The target is a DUF2384 domain-containing protein from an unclassified Pseudomonas, possibly a single domain of it.

Target sequence: MAIVAALAEMPRFQPPPPRDGSIWSLLGLPTDVRLLQREIEKGMNHALIERFARISHLAPAQILRSLNLSERTLARRRESGRLQREESDRLVSLLTIYDAALQLFGGNAEAASRWLNSAERALGGQTPVEYLRTELGTREVLALIHRLEHGVFM

Starting minibinder: GDEDDEEEEARLKALALAIVNIFYIFPGQSEETIKAVFKAFGFTEEEYAPLLNIIAYIDAPDATPDQKEDYKLLLYRQILKILRRKFAQR

Here is the predicted structure of the unmutated complex.
Amino acid sequence: MAIVAALAEMPRFQPPPPRDGSIWSLLGLPTDVRLLQREIEKGMNHALIERFARISHLAPAQILRSLNLSERTLARRRESGRLQREESDRLVSLLTIYDAALQLFGGNAEAASRWLNSAERALGGQTPVEYLRTELGTREVLALIHRLEHGVFM
Amino acid sequence: GDEDDEEEEARLKALALAIVNIFYIFPGQSEETIKAVFKAFGFTEEEYAPLLNIIAYIDAPDATPDQKEDYKLLLYRQILKILRRKFAQR
Repeated sequence: MAIVAALAEMPRFQPPPPRDGSIWSLLGLPTDVRLLQREIEKGMNHALIERFARISHLAPAQILRSLNLSERTLARRRESGRLQREESDRLVSLLTIYDAALQLFGGNAEAASRWLNSAERALGGQTPVEYLRTELGTREVLALIHRLEHGVFM
Repeated sequence: GDEDDEEEEARLKALALAIVNIFYIFPGQSEETIKAVFKAFGFTEEEYAPLLNIIAYIDAPDATPDQKEDYKLLLYRQILKILRRKFAQR
């Protein structure tokens, strides 16, 4: 009796409800590879960076570092309206990783952002966002997310 | 029908939640104890082996309360995926 009463009083995990939507749909971007490739080649709208920061809960400075983009350069992109092709390609890579993390946590943007900013043993104690500064690191983070999502943990 | 599918989904969610809450209420258990819990719920070694690593992240001494909650959500989602597969094989 006392044990049952004590268990009833202990805090319990309660999962938040899942949230629908990919980062692509939330930003109004296509998932069709050919359409997305054209957007990259044309240069994506600079406003996507600010919108992504608001949706993702990632700090704007972290996003700019992943894109290798300074505040001064972003100001020039605001004047022209569009990112350069290389910047757009990096943005799509970052969005791909963020979407994978978002889906891993059932659409919970706060959990995805925290995970991306947390030291990971599988990454030698670095954070996923630190790895996202290089193509090799981006590939490794995506592989880690896939392993976590499919139940294979390496 | 649709009503049977909804009832089954609710039952699987309740089962996944119950399993996660065992590890939430009784953290830091030995690997042998964790395996015994999964075996008691009918999981095979192939099914629960990946979950052991998620539980280790939950129990890590340097995990913050927010990190623990995030990995508990991940554990819940992975358990639910496994349960859905087990019943889809019928």

All structures and binding effects described here are computed, and none has been measured.

## Step 1: D70F

Problem: Binder D70, on helix 4, lies against target A111 and forms a salt bridge with target R114. What does D70F do?

Solution: It is predicted to destabilize the complex, and the starting design remains the running best. The binder can no longer be placed reliably. A bulky ring probably fits poorly here, and it cannot pair with arginine.

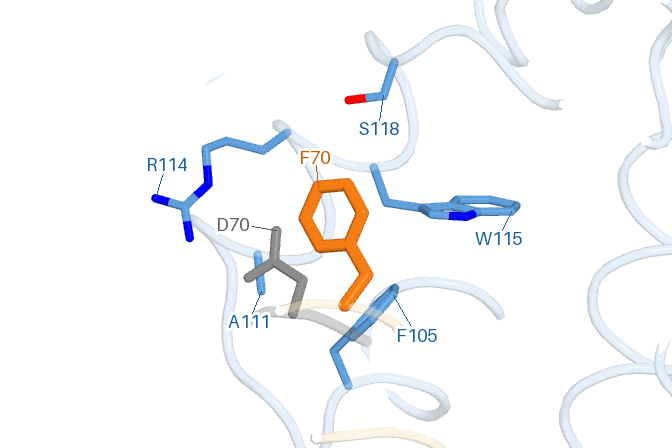
D70F near target A111 and R114, with the old side chain gray, the new one orange and target residues blue. Each close-up shows one of several predicted models, with close polar atoms joined by dashes; the text goes by what most predictions agree on, which may be fewer bonds.

## Step 2: D70N

Problem: How does D70N, which keeps the shape of binder D70 but removes the charge facing target R114, compare?

Solution: Predicted binding is about the same, so D70 stays. N70 hydrogen-bonds to target R114 and touches F105 and W115, while other helix 4 contacts shift. A small polar group seems sufficient, even without charge.

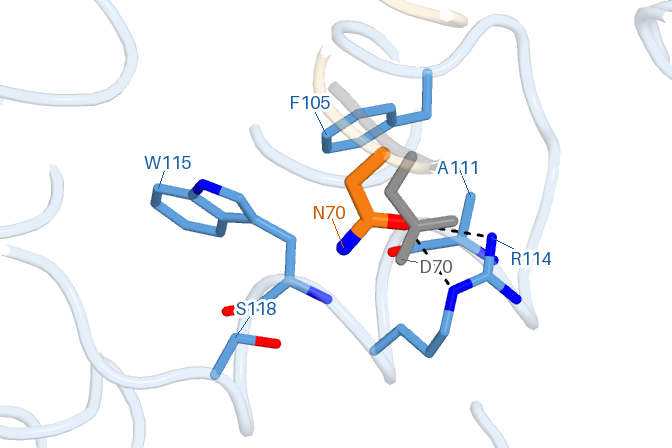
D70N beside target F105, R114 and W115.

## Step 3: Y57W/L74Q

Problem: Binder Y57, on helix 3, grazes target E120, R121 and A122. Binder L74, on helix 4, nestles against target L104, F105 and L148. What follows from Y57W/L74Q?

Solution: The pair is predicted to diminish binding sharply and is dropped. No dependable binding arrangement emerges. Polar glutamine in a hydrophobic patch is a plausible cause, but tryptophan may share the blame.

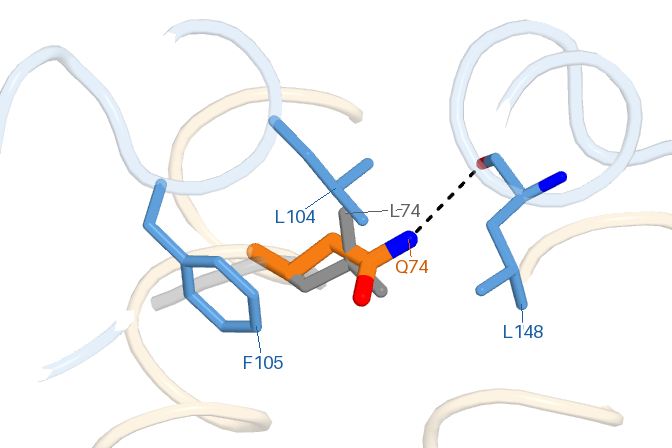
L74Q with target L104, F105 and L148.

## Step 4: Y76W

Problem: Binder Y76, on helix 4, rests on target F13 and P15. Does Y76W change anything?

Solution: The computed effect is neutral, and Y76 is retained. W76 meets the same target residues, while binder Y24 loses touch with F13. Either aromatic ring appears to suit this loop.

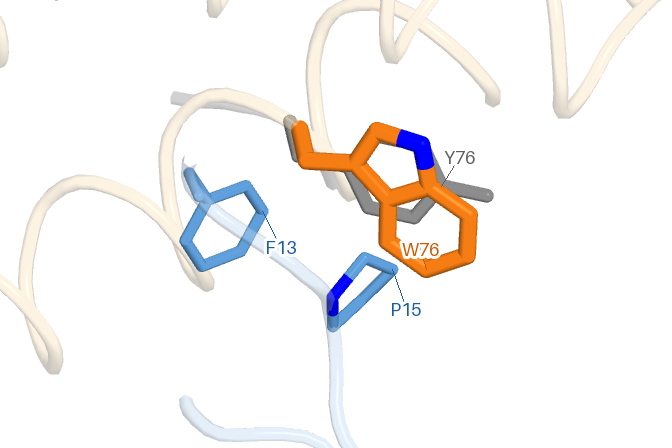
Y76W next to target F13 and P15.

## Step 5: L74F

Problem: What happens when L74F enlarges the binder side chain that meets target L104, F105 and L148?

Solution: This mutation is computed to be strongly unfavorable, so L74 stays. The binder's placement becomes uncertain. Phenylalanine is hydrophobic too, which suggests that the patch also demands leucine's size or shape.

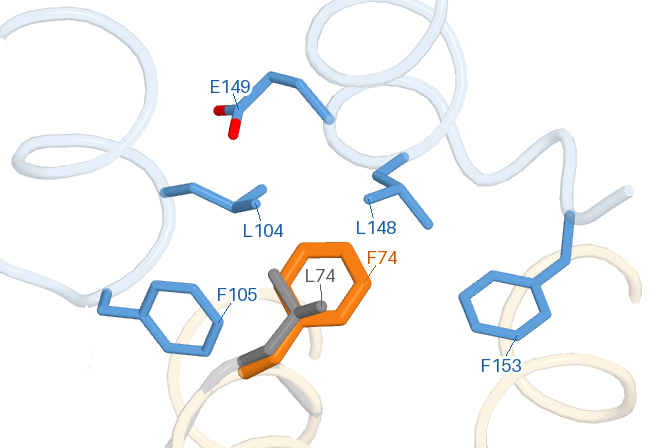
L74F among target L104, F105 and L148.

## Step 6: D62Y

Problem: Binder D62, in a loop, makes a salt bridge with target R121. How does D62Y fare?

Solution: It is expected neither to help nor to hurt, and is not kept. Y62 lies against R121, so ring contact may replace the ion pair, or the pair may matter little.

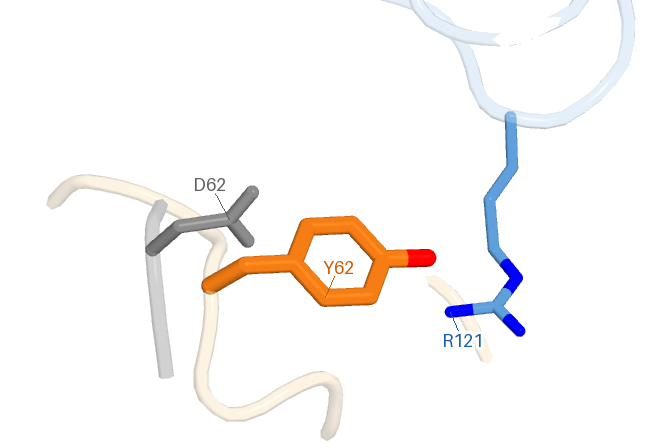
D62Y alongside target R121.

## Step 7: P50T/N53D

Problem: On binder helix 3, P50 touches target G151, and N53 has no lasting target partner. What is the effect of P50T/N53D?

Solution: Together they are predicted to stabilize the complex, giving a new running best. T50 reaches target L148 as well as G151, and D53 forms a salt bridge with target R147, although binder Y24 leaves target F13. Either the added packing or the charge pairing could be responsible.

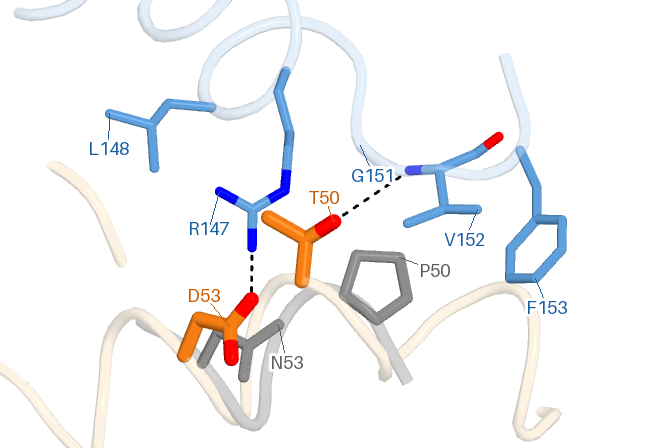
P50T/N53D near target R147, L148 and G151.

## Step 8: N21S/Y71L

Problem: Binder N21, on helix 1, contacts target R12 and hydrogen-bonds to the F13 backbone. Binder Y71, on helix 4, leans on target W115 and hydrogen-bonds to E120. What does N21S/Y71L do?

Solution: The combination is expected to hurt and is discarded. S21 only brushes target L7, L71 holds no steady contact, and binder T50, L73 and L74 lose some packing. Both replacements may be too short to reach the old partners, though their effects cannot be separated.

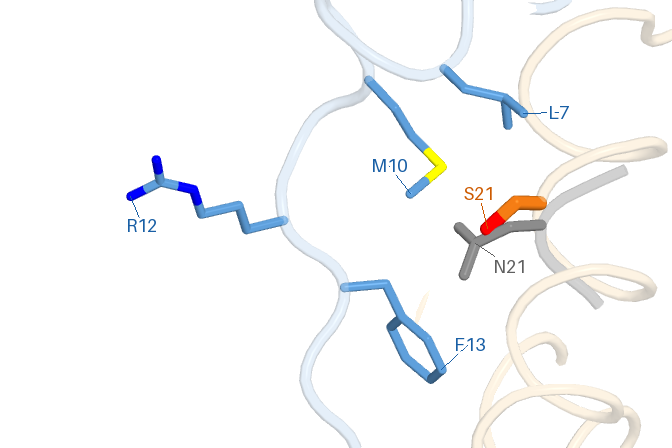
N21S with target L7, R12 and F13.

## Step 9: D53E/D66N

Problem: Binder D53 pairs with target R147, and binder D66, on helix 4, touches target R114. Does D53E/D66N make a difference?

Solution: Predicted stability hardly moves, so both aspartates remain. E53 keeps the salt bridge and N66 still touches R114, which probably explains the tolerance.

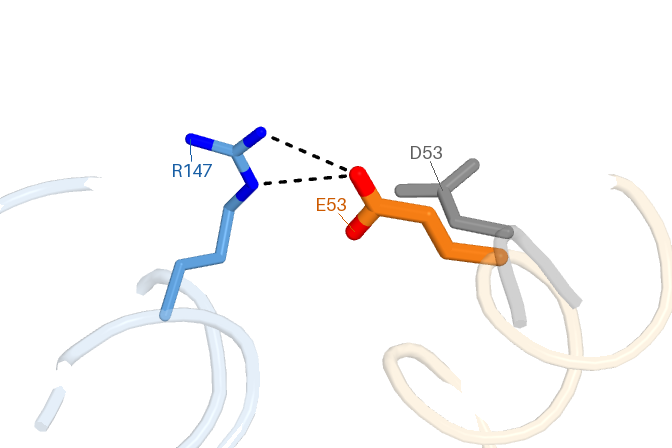
D53E facing target R147.

## Step 10: Y57R

Problem: Binder Y57 only skims target E120, R121 and A122. What comes of Y57R?

Solution: It is predicted to boost binding greatly and joins the running best. R57 forms a salt bridge with target E120, which gives up its hydrogen bond to binder Y71. Binder D66 also gains a salt bridge with target R114. The long, positive side chain likely complements E120 better than a loosely touching ring.

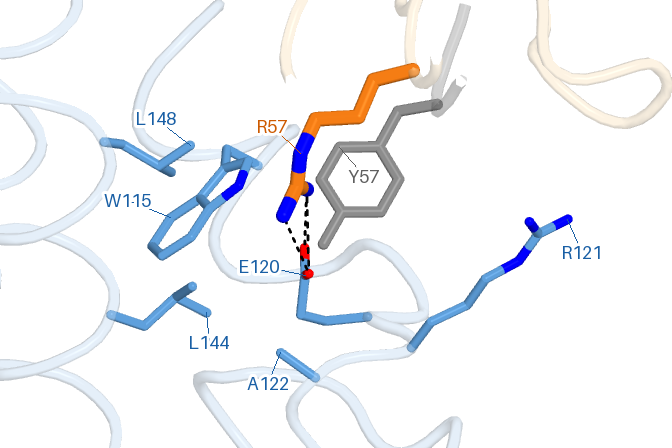
Y57R near target E120, R121 and A122.

## Step 11: A60D

Problem: Binder A60 sits in a loop, with no persistent target contact. How does A60D compare?

Solution: No real change in binding is predicted, and A60 stays. D60 does make a salt bridge with target R121, but the cost of shedding water may offset the attraction.

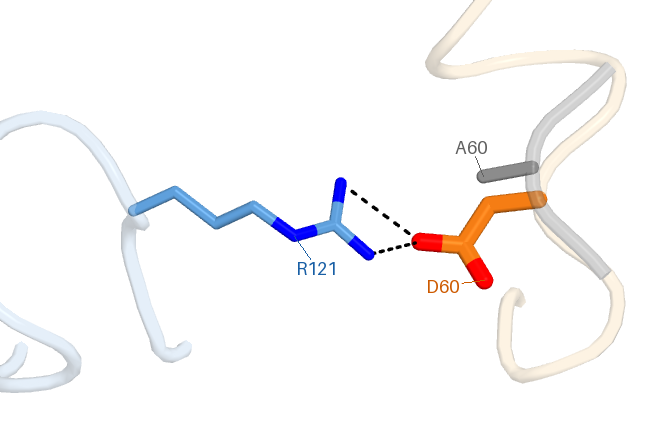
A60D beside target R121.

## Step 12: Y71V

Problem: Binder Y71 now both rests on target W115 and hydrogen-bonds to it. What does Y71V do?

Solution: A large destabilization of the complex is predicted, so Y71 remains. V71 has no stable target partner, and the bridge from binder D66 to target R114 disappears. As with leucine in step 8, an aliphatic side chain seems unable to replace tyrosine's ring and hydroxyl.

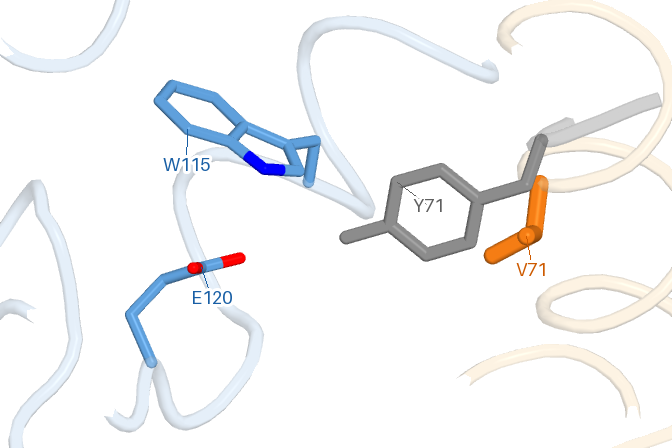
Y71V with target W115 and E120.

## Step 13: K72F

Problem: Binder K72, on helix 4, lies along target F13. What is the result of K72F?

Solution: The mutation is computed to be favorable and enters the running best. F72 has the same partner, F13, but a ring plausibly offers it a better nonpolar surface than flexible, charged lysine.

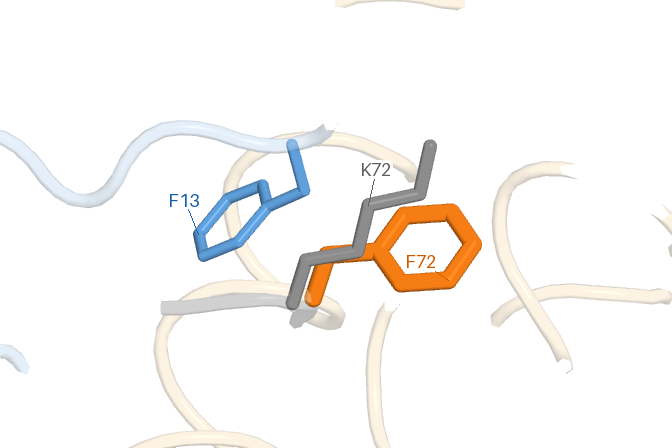
K72F against target F13.

## Step 14: F26Y

Problem: Binder F26, in a loop, contacts target L7. Does adding a hydroxyl through F26Y matter?

Solution: It is computed to make little difference and is left out. Y26 loses steady contact with L7, while binder T50 gains a hydrogen bond to the target G151 backbone. The L7 contact may be dispensable.

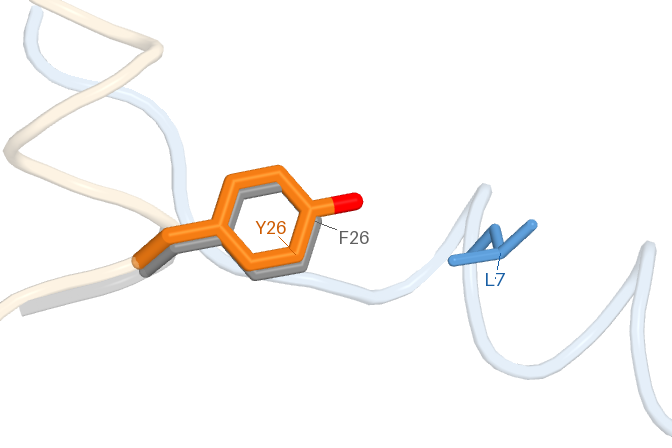
F26Y near target L7.

## Step 15: E46S/F72Y

Problem: Binder E46, on helix 3, lightly touches target V152 and F153, and binder F72 meets target F13. How does E46S/F72Y fare?

Solution: Expected binding stays level, and neither mutation is adopted. S46 just brushes V152, and Y72 still rests on F13, consistent with either ring serving there.

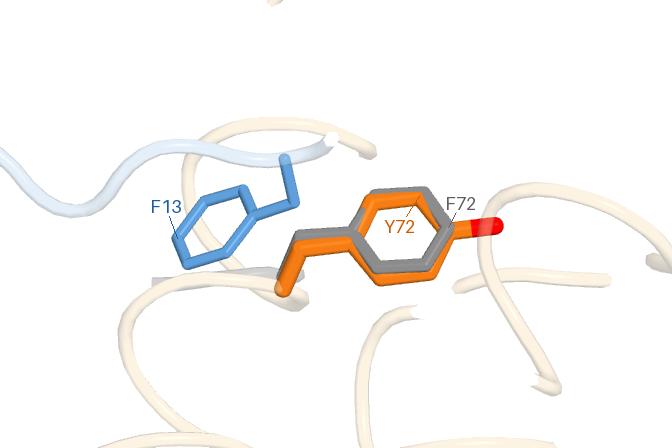
F72Y beside target F13.

## Step 16: E47R/L73Y

Problem: Binder E47, on helix 3, has no steady target contact. Binder L73, on helix 4, touches target F13, P16 and F105. What does E47R/L73Y do?

Solution: The pair is expected to help and becomes the running best. R47 hydrogen-bonds to the target V152 backbone and lies against F153, while Y73 adds target P15 and G106 to leucine's partners. Binder T50 and L51 gain contact with V152, though binder L74 and R77 lose F105. Broader coverage probably outweighs the losses, but neither mutation can be credited alone.

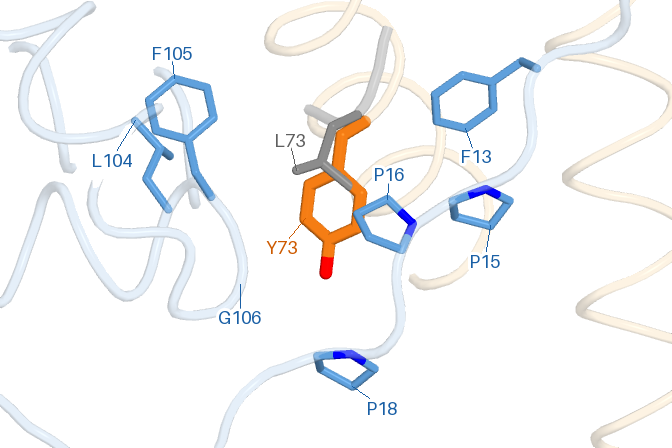
L73Y among target F13, P15, P16, F105 and G106.

## The final design

The best design overall carries E47R/P50T/N53D/Y57R/K72F/L73Y. It has a confidently modelled interface and is predicted to bind far better than the starting design.

Final minibinder: GDEDDEEEEARLKALALAIVNIFYIFPGQSEETIKAVFKAFGFTEERYATLLDIIARIDAPDATPDQKEDYFYLLYRQILKILRRKFAQR

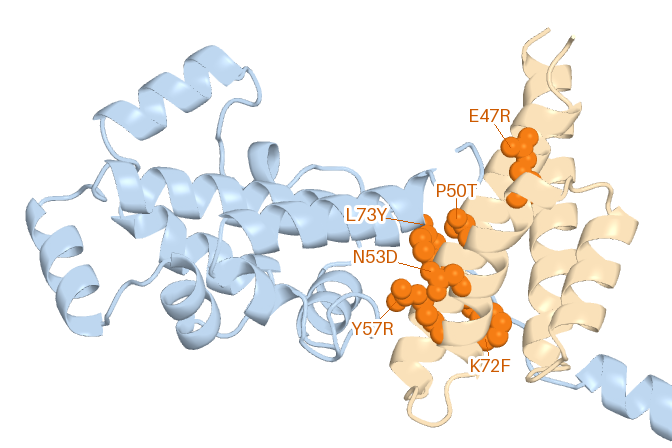
The final complex, with the target pale blue, the binder pale orange and the side chains that differ from the start as orange spheres.

## What this target wants

The predictions favor aromatic cover for the target loop around F13, P15 and P16: phenylalanine or tyrosine at binder position 72, tyrosine or tryptophan at 76, and possibly tyrosine at 73. Binder helix 1 lines the same loop, with N21 bonding to its backbone.

Along binder helix 4, they favor leucine at 74 against target L104 and L148, tyrosine at 71 against target W115, and aspartate or asparagine at 70 beside target R114. Binder R77 and K81 pair with target E149, although neither is varied here.

On binder helix 3, arginine at 57 opposite target E120 gives the largest predicted gain. Binder R47 and T50 cover target G151 to F153, but each arrives with a second mutation. Binder D53 also comes in a pair, and its bridge to target R147 is not among the final contacts.

The predictions argue against phenylalanine at binder position 70 or 74, small aliphatic residues at 71 and, less certainly, a polar residue at 74. Adding or removing a salt bridge to target R121 makes little computed difference.